# Reading a nanobody interface on a CBS domain protein

The target, a CBS domain-containing protein from Actinomycetota: MLFELMEPEEADPVRQLMKYQKGTAGSVMTSEPVILTPDTTVAEALARIREPQLPPAVAAQVFVTRAPMATPTGRYLGIVHFQRLLREPPAEILGGVLDSGIDPLRPETPMVEVTRQMATYDLVALPVVDGANRLVGAVTVDDVLDHSLPPDWRDRDAPPGGASG

The starting nanobody: QVQLQESGGGLVQPGGSLRLSCAASGSISILNVMGWYRQTPGNQRELVATITILGKTKYADSLKGRFTISRENAENTVYLQMNSLKPEDTAIYYCKYEELLVDLSTESYWGQGTQVTVSS

The site centres on target helices carrying Met111 to Ala119 and Val141 to Ser148. The loop at Asp122 to Val124 lies alongside, and Trp153 and Arg154 extend the surface.

Every structure and outcome here is a model prediction, not an experimental result. Each round mutates the reference, meaning the best nanobody so far. Numbering is sequential along each chain and follows no antibody scheme.

## CDR1 and its neighbouring loops

### Round 1

Problem: Which direction does predicted binding move with Ile30→Leu + Leu54→Phe + Asp103→Leu?

Solution: Sharply downward, with no reliable pose. In the reference, Ile30 lies on the target's Asp122 loop, Leu54 meets target Ala57, Val124 and Val141, and Asp103 has no steady partner. Phenylalanine may crowd that patch, but no mutation can be singled out.

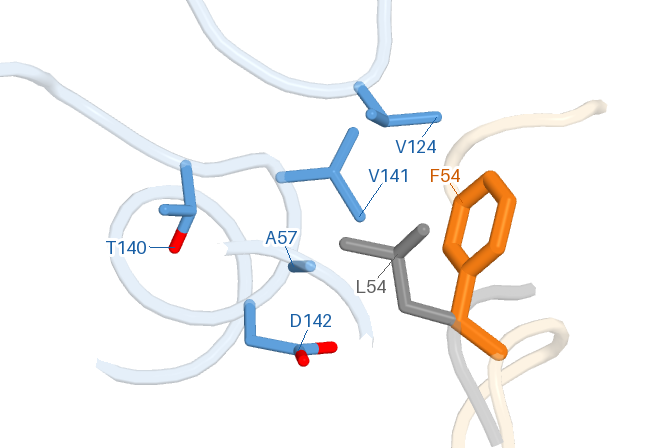
Leu54→Phe near Ala57, Val124 and Val141, with the old side chain gray, the new one orange and target residues blue. Throughout, dashed lines are the polar contacts of just the one model drawn; a bond that most other predictions lack is treated as absent in the text.

### Round 2

Problem: Is Leu31→Gln + Thr57→His + Leu100→Ile a predicted upgrade?

Solution: No, a major downgrade, and the docking becomes uncertain. Leu31 normally covers target Thr115, Met118, Val141 and Val144, while Leu100 meets Val144, Leu145 and Ser148. Thr57 has no consistent contact. Added polarity at 31 or altered branching at 100 could disrupt this largely oily surface.

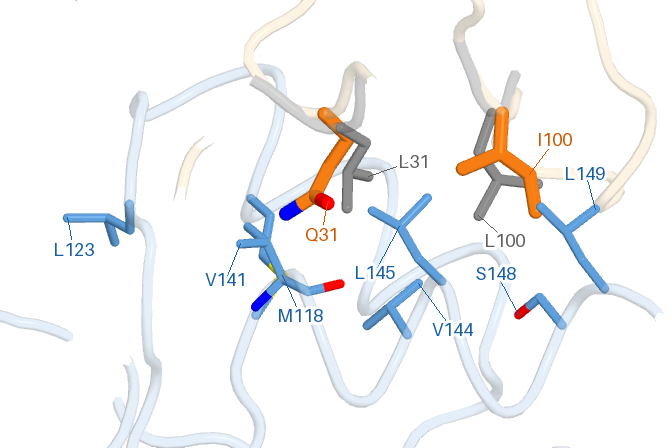
Leu31→Gln + Leu100→Ile, overlaid on the reference pose near Met118, Val144 and Leu145.

### Round 3

Problem: Does predicted binding rise after Leu31→Trp?

Solution: No, it falls steeply. This mutation alone leaves the model unable to place the nanobody confidently. Tryptophan is hydrophobic too, so the space between target Met118, Val141 and Val144 probably selects for leucine's size and shape.

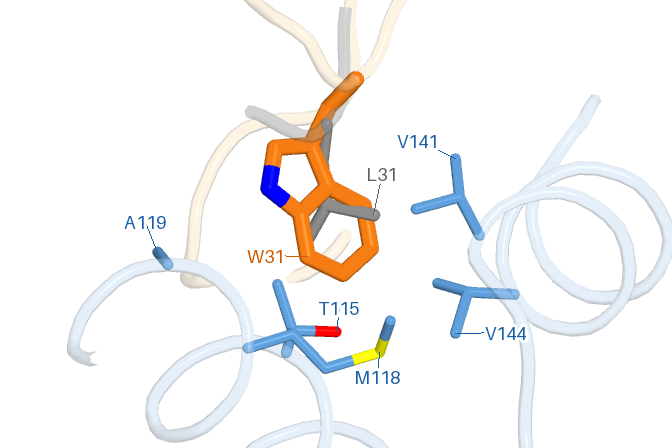
Leu31→Trp beside Thr115, Met118, Val141 and Val144.

### Round 4

Problem: With Val33→Ile, would you expect a stronger or weaker binder?

Solution: Stronger, by prediction, and it becomes the reference. Valine touches target Leu145 and Trp153, whereas isoleucine touches Leu145 and Leu149. Its extra carbon plausibly fills this hydrophobic patch better. The gain comes even though binder Thr106 leaves Leu149, and binder Lys58 loses its salt bridge to target Asp155 and sits near like-charged Arg154.

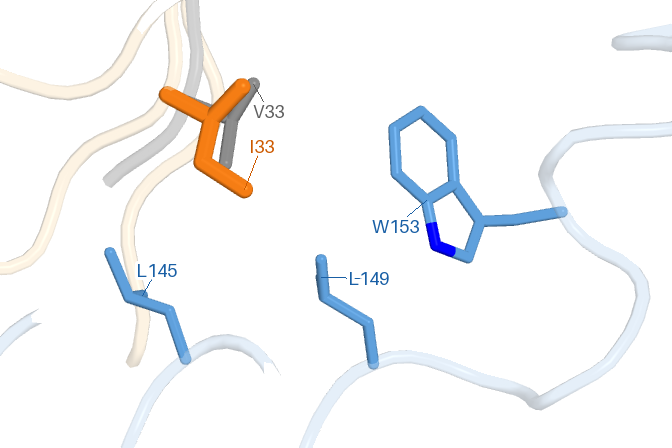
Val33→Ile among Leu145, Leu149 and Trp153.

### Round 5

Problem: Which way does Ile30→Val move modelled binding?

Solution: Upward, so Val30 joins Ile33 in the reference. Position 30 keeps target Asp122 and Val141, exchanging Leu123 for Met118 and Val124, while binder Leu31 loses touch with Leu145. The shorter side chain seems to nestle better between loop and helices.

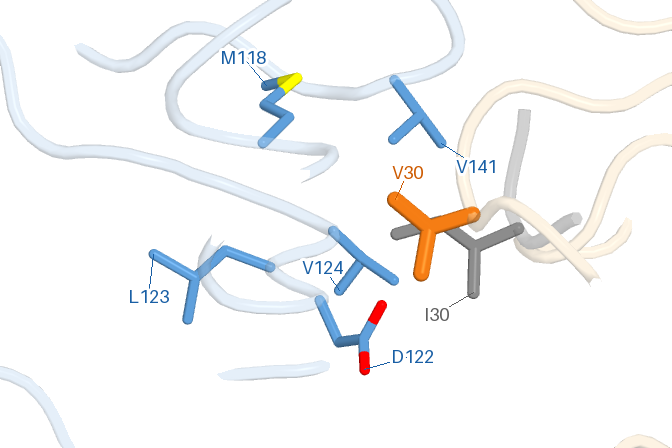
Ile30→Val near Met118, Asp122, Val124 and Val141.

## The loops across the central helices

### Round 6

Problem: Is Leu100→Phe + Val102→Leu + Leu104→Trp an upgrade in the model?

Solution: No, a large downgrade, without a dependable pose. The original CDR3 side chains line the target helices: Leu100 at Thr115 and Ser148, Val102 at Thr115 and Arg116, and Leu104 at Met111 and Val112. Enlarging all three may overfill the interface.

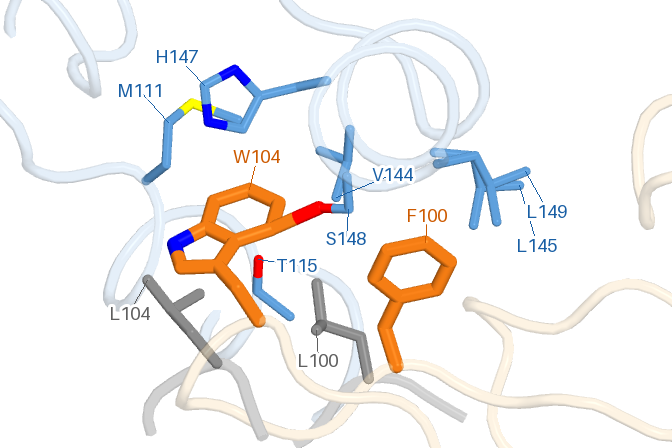
Leu100→Phe + Leu104→Trp near Met111, Thr115 and Ser148.

### Round 7

Problem: Does computed binding rise after Leu31→Ser + Asn32→Trp + Leu101→Met?

Solution: No, it drops heavily, and no convincing complex forms. Asn32 and Leu101 only graze target Leu145 and Thr115, respectively. Losing Leu31's hydrophobic packing is a reasonable suspect, although this round cannot isolate it.

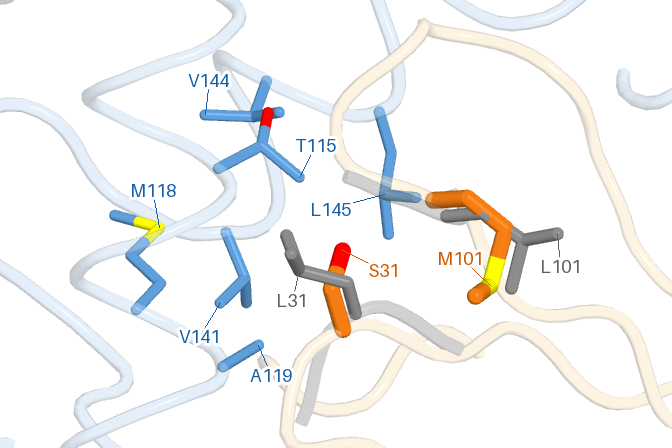
Leu31→Ser + Leu101→Met, superimposed on the reference pose near Thr115, Met118 and Val144.

### Round 8

Problem: Would Thr52→Ile + Leu54→Tyr + Leu100→Phe give a stronger or weaker predicted binder?

Solution: Much weaker, with its placement unresolved. Isoleucine cannot make Thr52's hydrogen bond to target Asp142, and aromatic rings replace two well-packed leucines. Any of these could contribute.

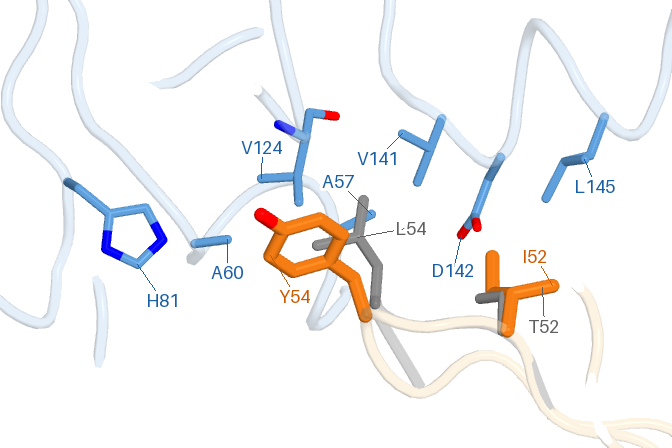
Thr52→Ile + Leu54→Tyr, laid onto the reference pose near Ala57, Val124 and Asp142.

## Around the target's aspartates

### Round 9

Problem: Where does Thr52→Val take predicted binding?

Solution: Downward. Valine resembles threonine in shape and still rests against target Asp142 and Leu145, but the hydrogen bond to Asp142 disappears. Binder Leu54 also loses Asp142, while Leu31 regains Leu145. The hydroxyl is probably what makes threonine preferable beside this carboxylate.

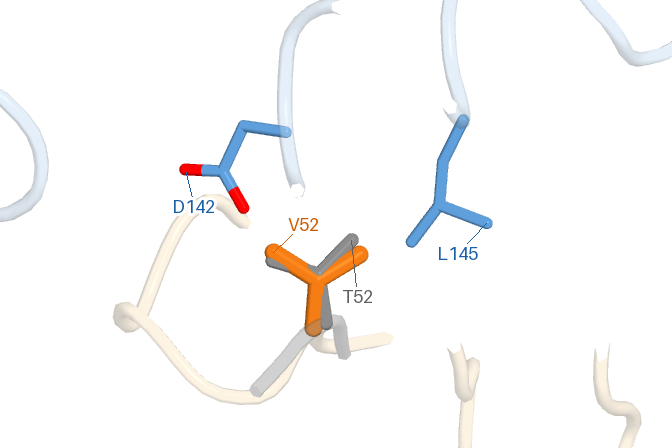
Thr52→Val beside Asp142 and Leu145.

### Round 10

Problem: Is Val30→Asn an expected upgrade?

Solution: No, a severe downgrade. Asparagine hydrogen-bonds to target Asp122, including its backbone, but gives up valine's packing, notably on Met118, Val124 and Val141. Elsewhere, binder Arg45 reaches target Pro160 and binder Thr50 bonds to Arg154. The new contacts apparently cannot repay the lost hydrophobic burial.

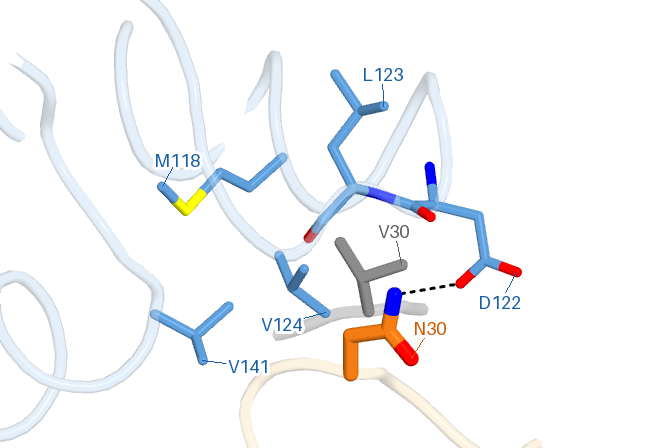
Val30→Asn near Met118, Asp122, Val124 and Val141.

## CDR3 and the surrounding surface

### Round 11

Problem: Does modelled binding rise after Leu54→Tyr + Leu100→Asp + Val102→Leu?

Solution: No, it falls a long way, and the pose is unreliable. Tyrosine adds bulk by target Val124, aspartate brings charge where leucine meets Thr115 and Ser148, and position 102 grows beside Arg116. Their effects cannot be separated.

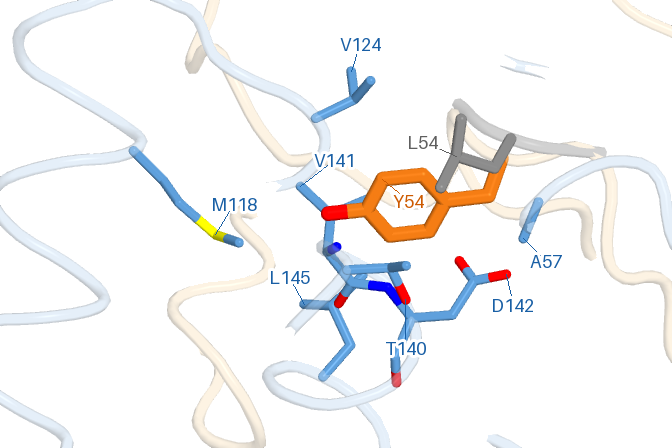
Leu54→Tyr, overlaid on the reference pose near Ala57, Val124 and Val141.

### Round 12

Problem: Would you expect Val102→Tyr to make a stronger or weaker binder?

Solution: Weaker, the model says. Tyrosine keeps target Arg116 but loses Thr115, and binder Leu104 slips off Met111. A compact residue may let CDR3 lie closer along this helix.

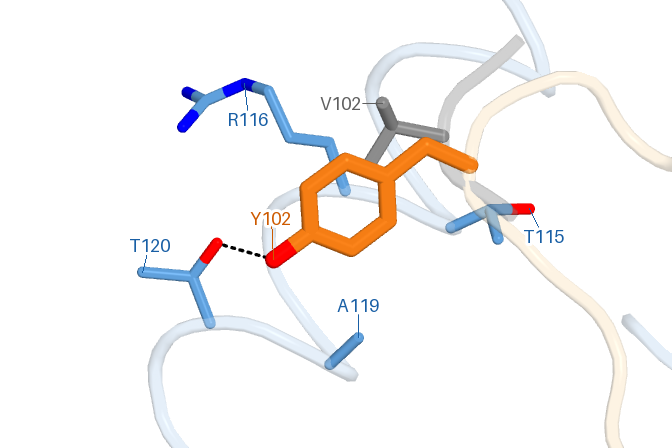
Val102→Tyr beside Thr115 and Arg116.

### Round 13

Problem: Which direction does computed binding move with Leu100→His?

Solution: Far downward, with no trustworthy pose. A polar ring replaces the leucine lying against target Thr115 and Ser148. Isoleucine, phenylalanine and aspartate also appear in heavily penalized combinations, suggesting that both shape and hydrophobicity matter here.

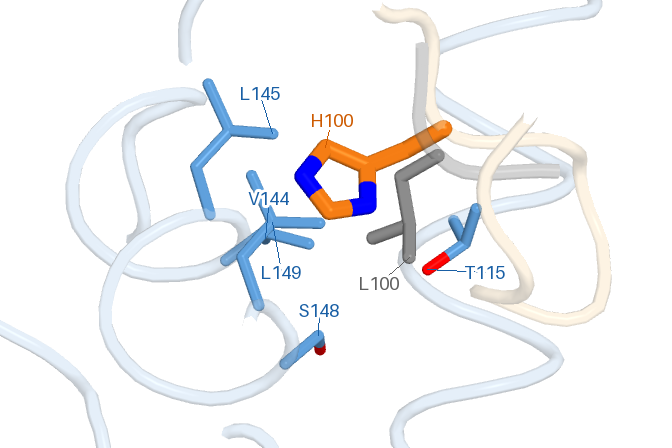
Leu100→His, superimposed on the reference pose near Thr115, Leu145 and Ser148.

### Round 14

Problem: Is Asn32→Gln + Glu98→Ile + Thr106→Ser a predicted upgrade?

Solution: Yes, and all three enter the reference. Position 32 still only brushes target Leu145, position 98 stays on Trp153, and position 106, which has returned to Leu149, now just skims it. Binder Thr50 gains a hydrogen bond to target Arg154. Isoleucine may suit Trp153's ring better than charged glutamate, but the credit belongs to the set.

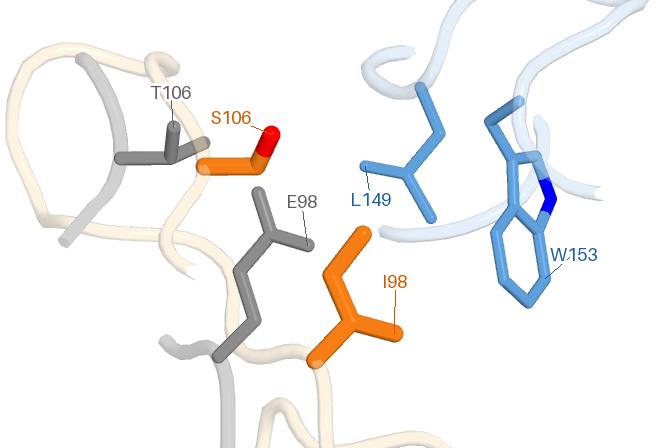
Glu98→Ile + Thr106→Ser near Leu149 and Trp153.

### Round 15

Problem: Does predicted binding rise after Ser105→Thr?

Solution: No, it stays about flat, and Ser105 remains. Neither side chain makes lasting contact with the target, so the added methyl likely has nothing to act on.

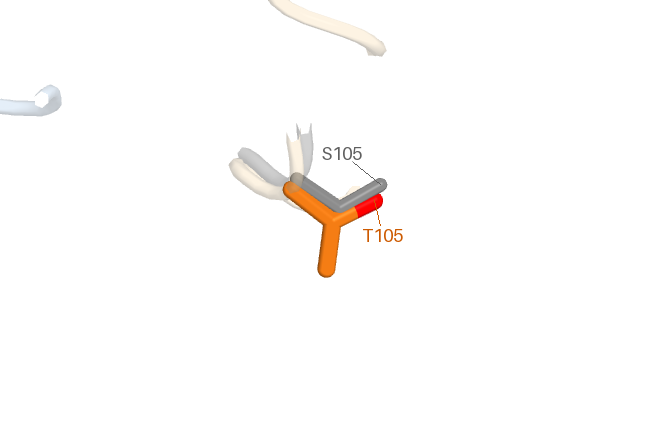
Ser105→Thr, with no target residue close enough to draw.

### Round 16

Problem: With Ile33→Lys + Thr50→Trp + Leu104→Asp, is the modelled binder stronger or weaker?

Solution: Neither; it is comparable, and the reference stands. Lys33 keeps target Leu145 and trades Trp153 for Leu149. Trp50 loses the bond to Arg154 and merely grazes Asp152. Asp104 leaves Met111 but hydrogen-bonds to Thr115 and Ser148.

Binder Tyr37 and Lys58 also lose target Arg154, and Ile98 loses Trp153, while binder Gln44, Leu47 and Thr52 pick up Arg156, Trp153 and Leu145, respectively. Gains and losses appear to cancel.

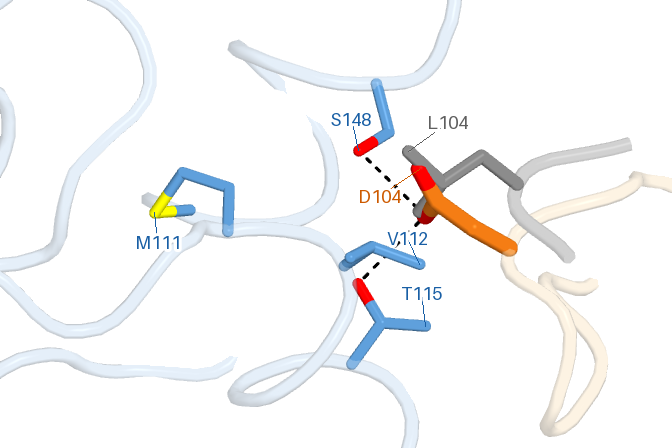
Leu104→Asp near Met111, Val112, Thr115 and Ser148.

## The complete interface

The best design comes from round 14 and carries Ile30→Val + Asn32→Gln + Val33→Ile + Glu98→Ile + Thr106→Ser. It has a confidently modelled interface and is predicted to bind far better than the start.

Its sequence: QVQLQESGGGLVQPGGSLRLSCAASGSISVLQIMGWYRQTPGNQRELVATITILGKTKYADSLKGRFTISRENAENTVYLQMNSLKPEDTAIYYCKYIELLVDLSSESYWGQGTQVTVSS

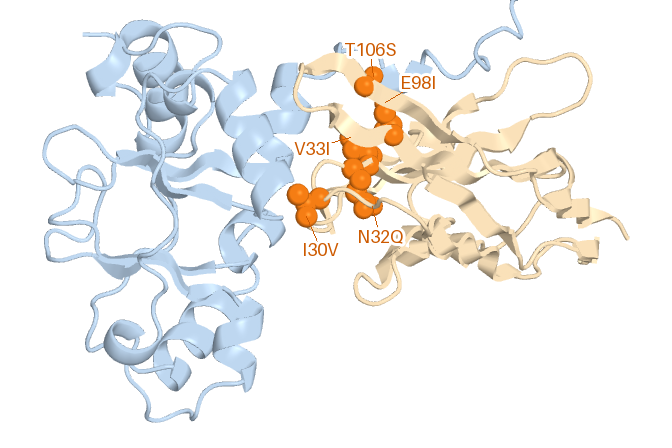
The whole complex, with the target pale blue, the binder pale orange and side chains that differ from the start as orange spheres.

## What this target wants

The predictions favor closely fitted aliphatic side chains on the binder. Val30 sits by target Val124 and Val141, Leu31 by Met118 and Val144, Leu100 by Thr115 and Ser148, and Val102 by Arg116. Isoleucine outperforms valine at 33, beside target Leu145. Leu54 and Ile98 fit the same pattern, though neither position is tested alone.

Among polar contacts, the predictions favor a hydroxyl at binder position 52 for target Asp142. The best model also pairs binder Lys56 with Asp146, and binder Tyr37 and Thr50 with Arg154. Positions 33, 50 and 104 tolerate different chemistry when changed together.

The models argue against large rings at 31 and 102, histidine at 100, removing the hydroxyl at 52, and trading hydrophobic packing for hydrogen bonds at 30.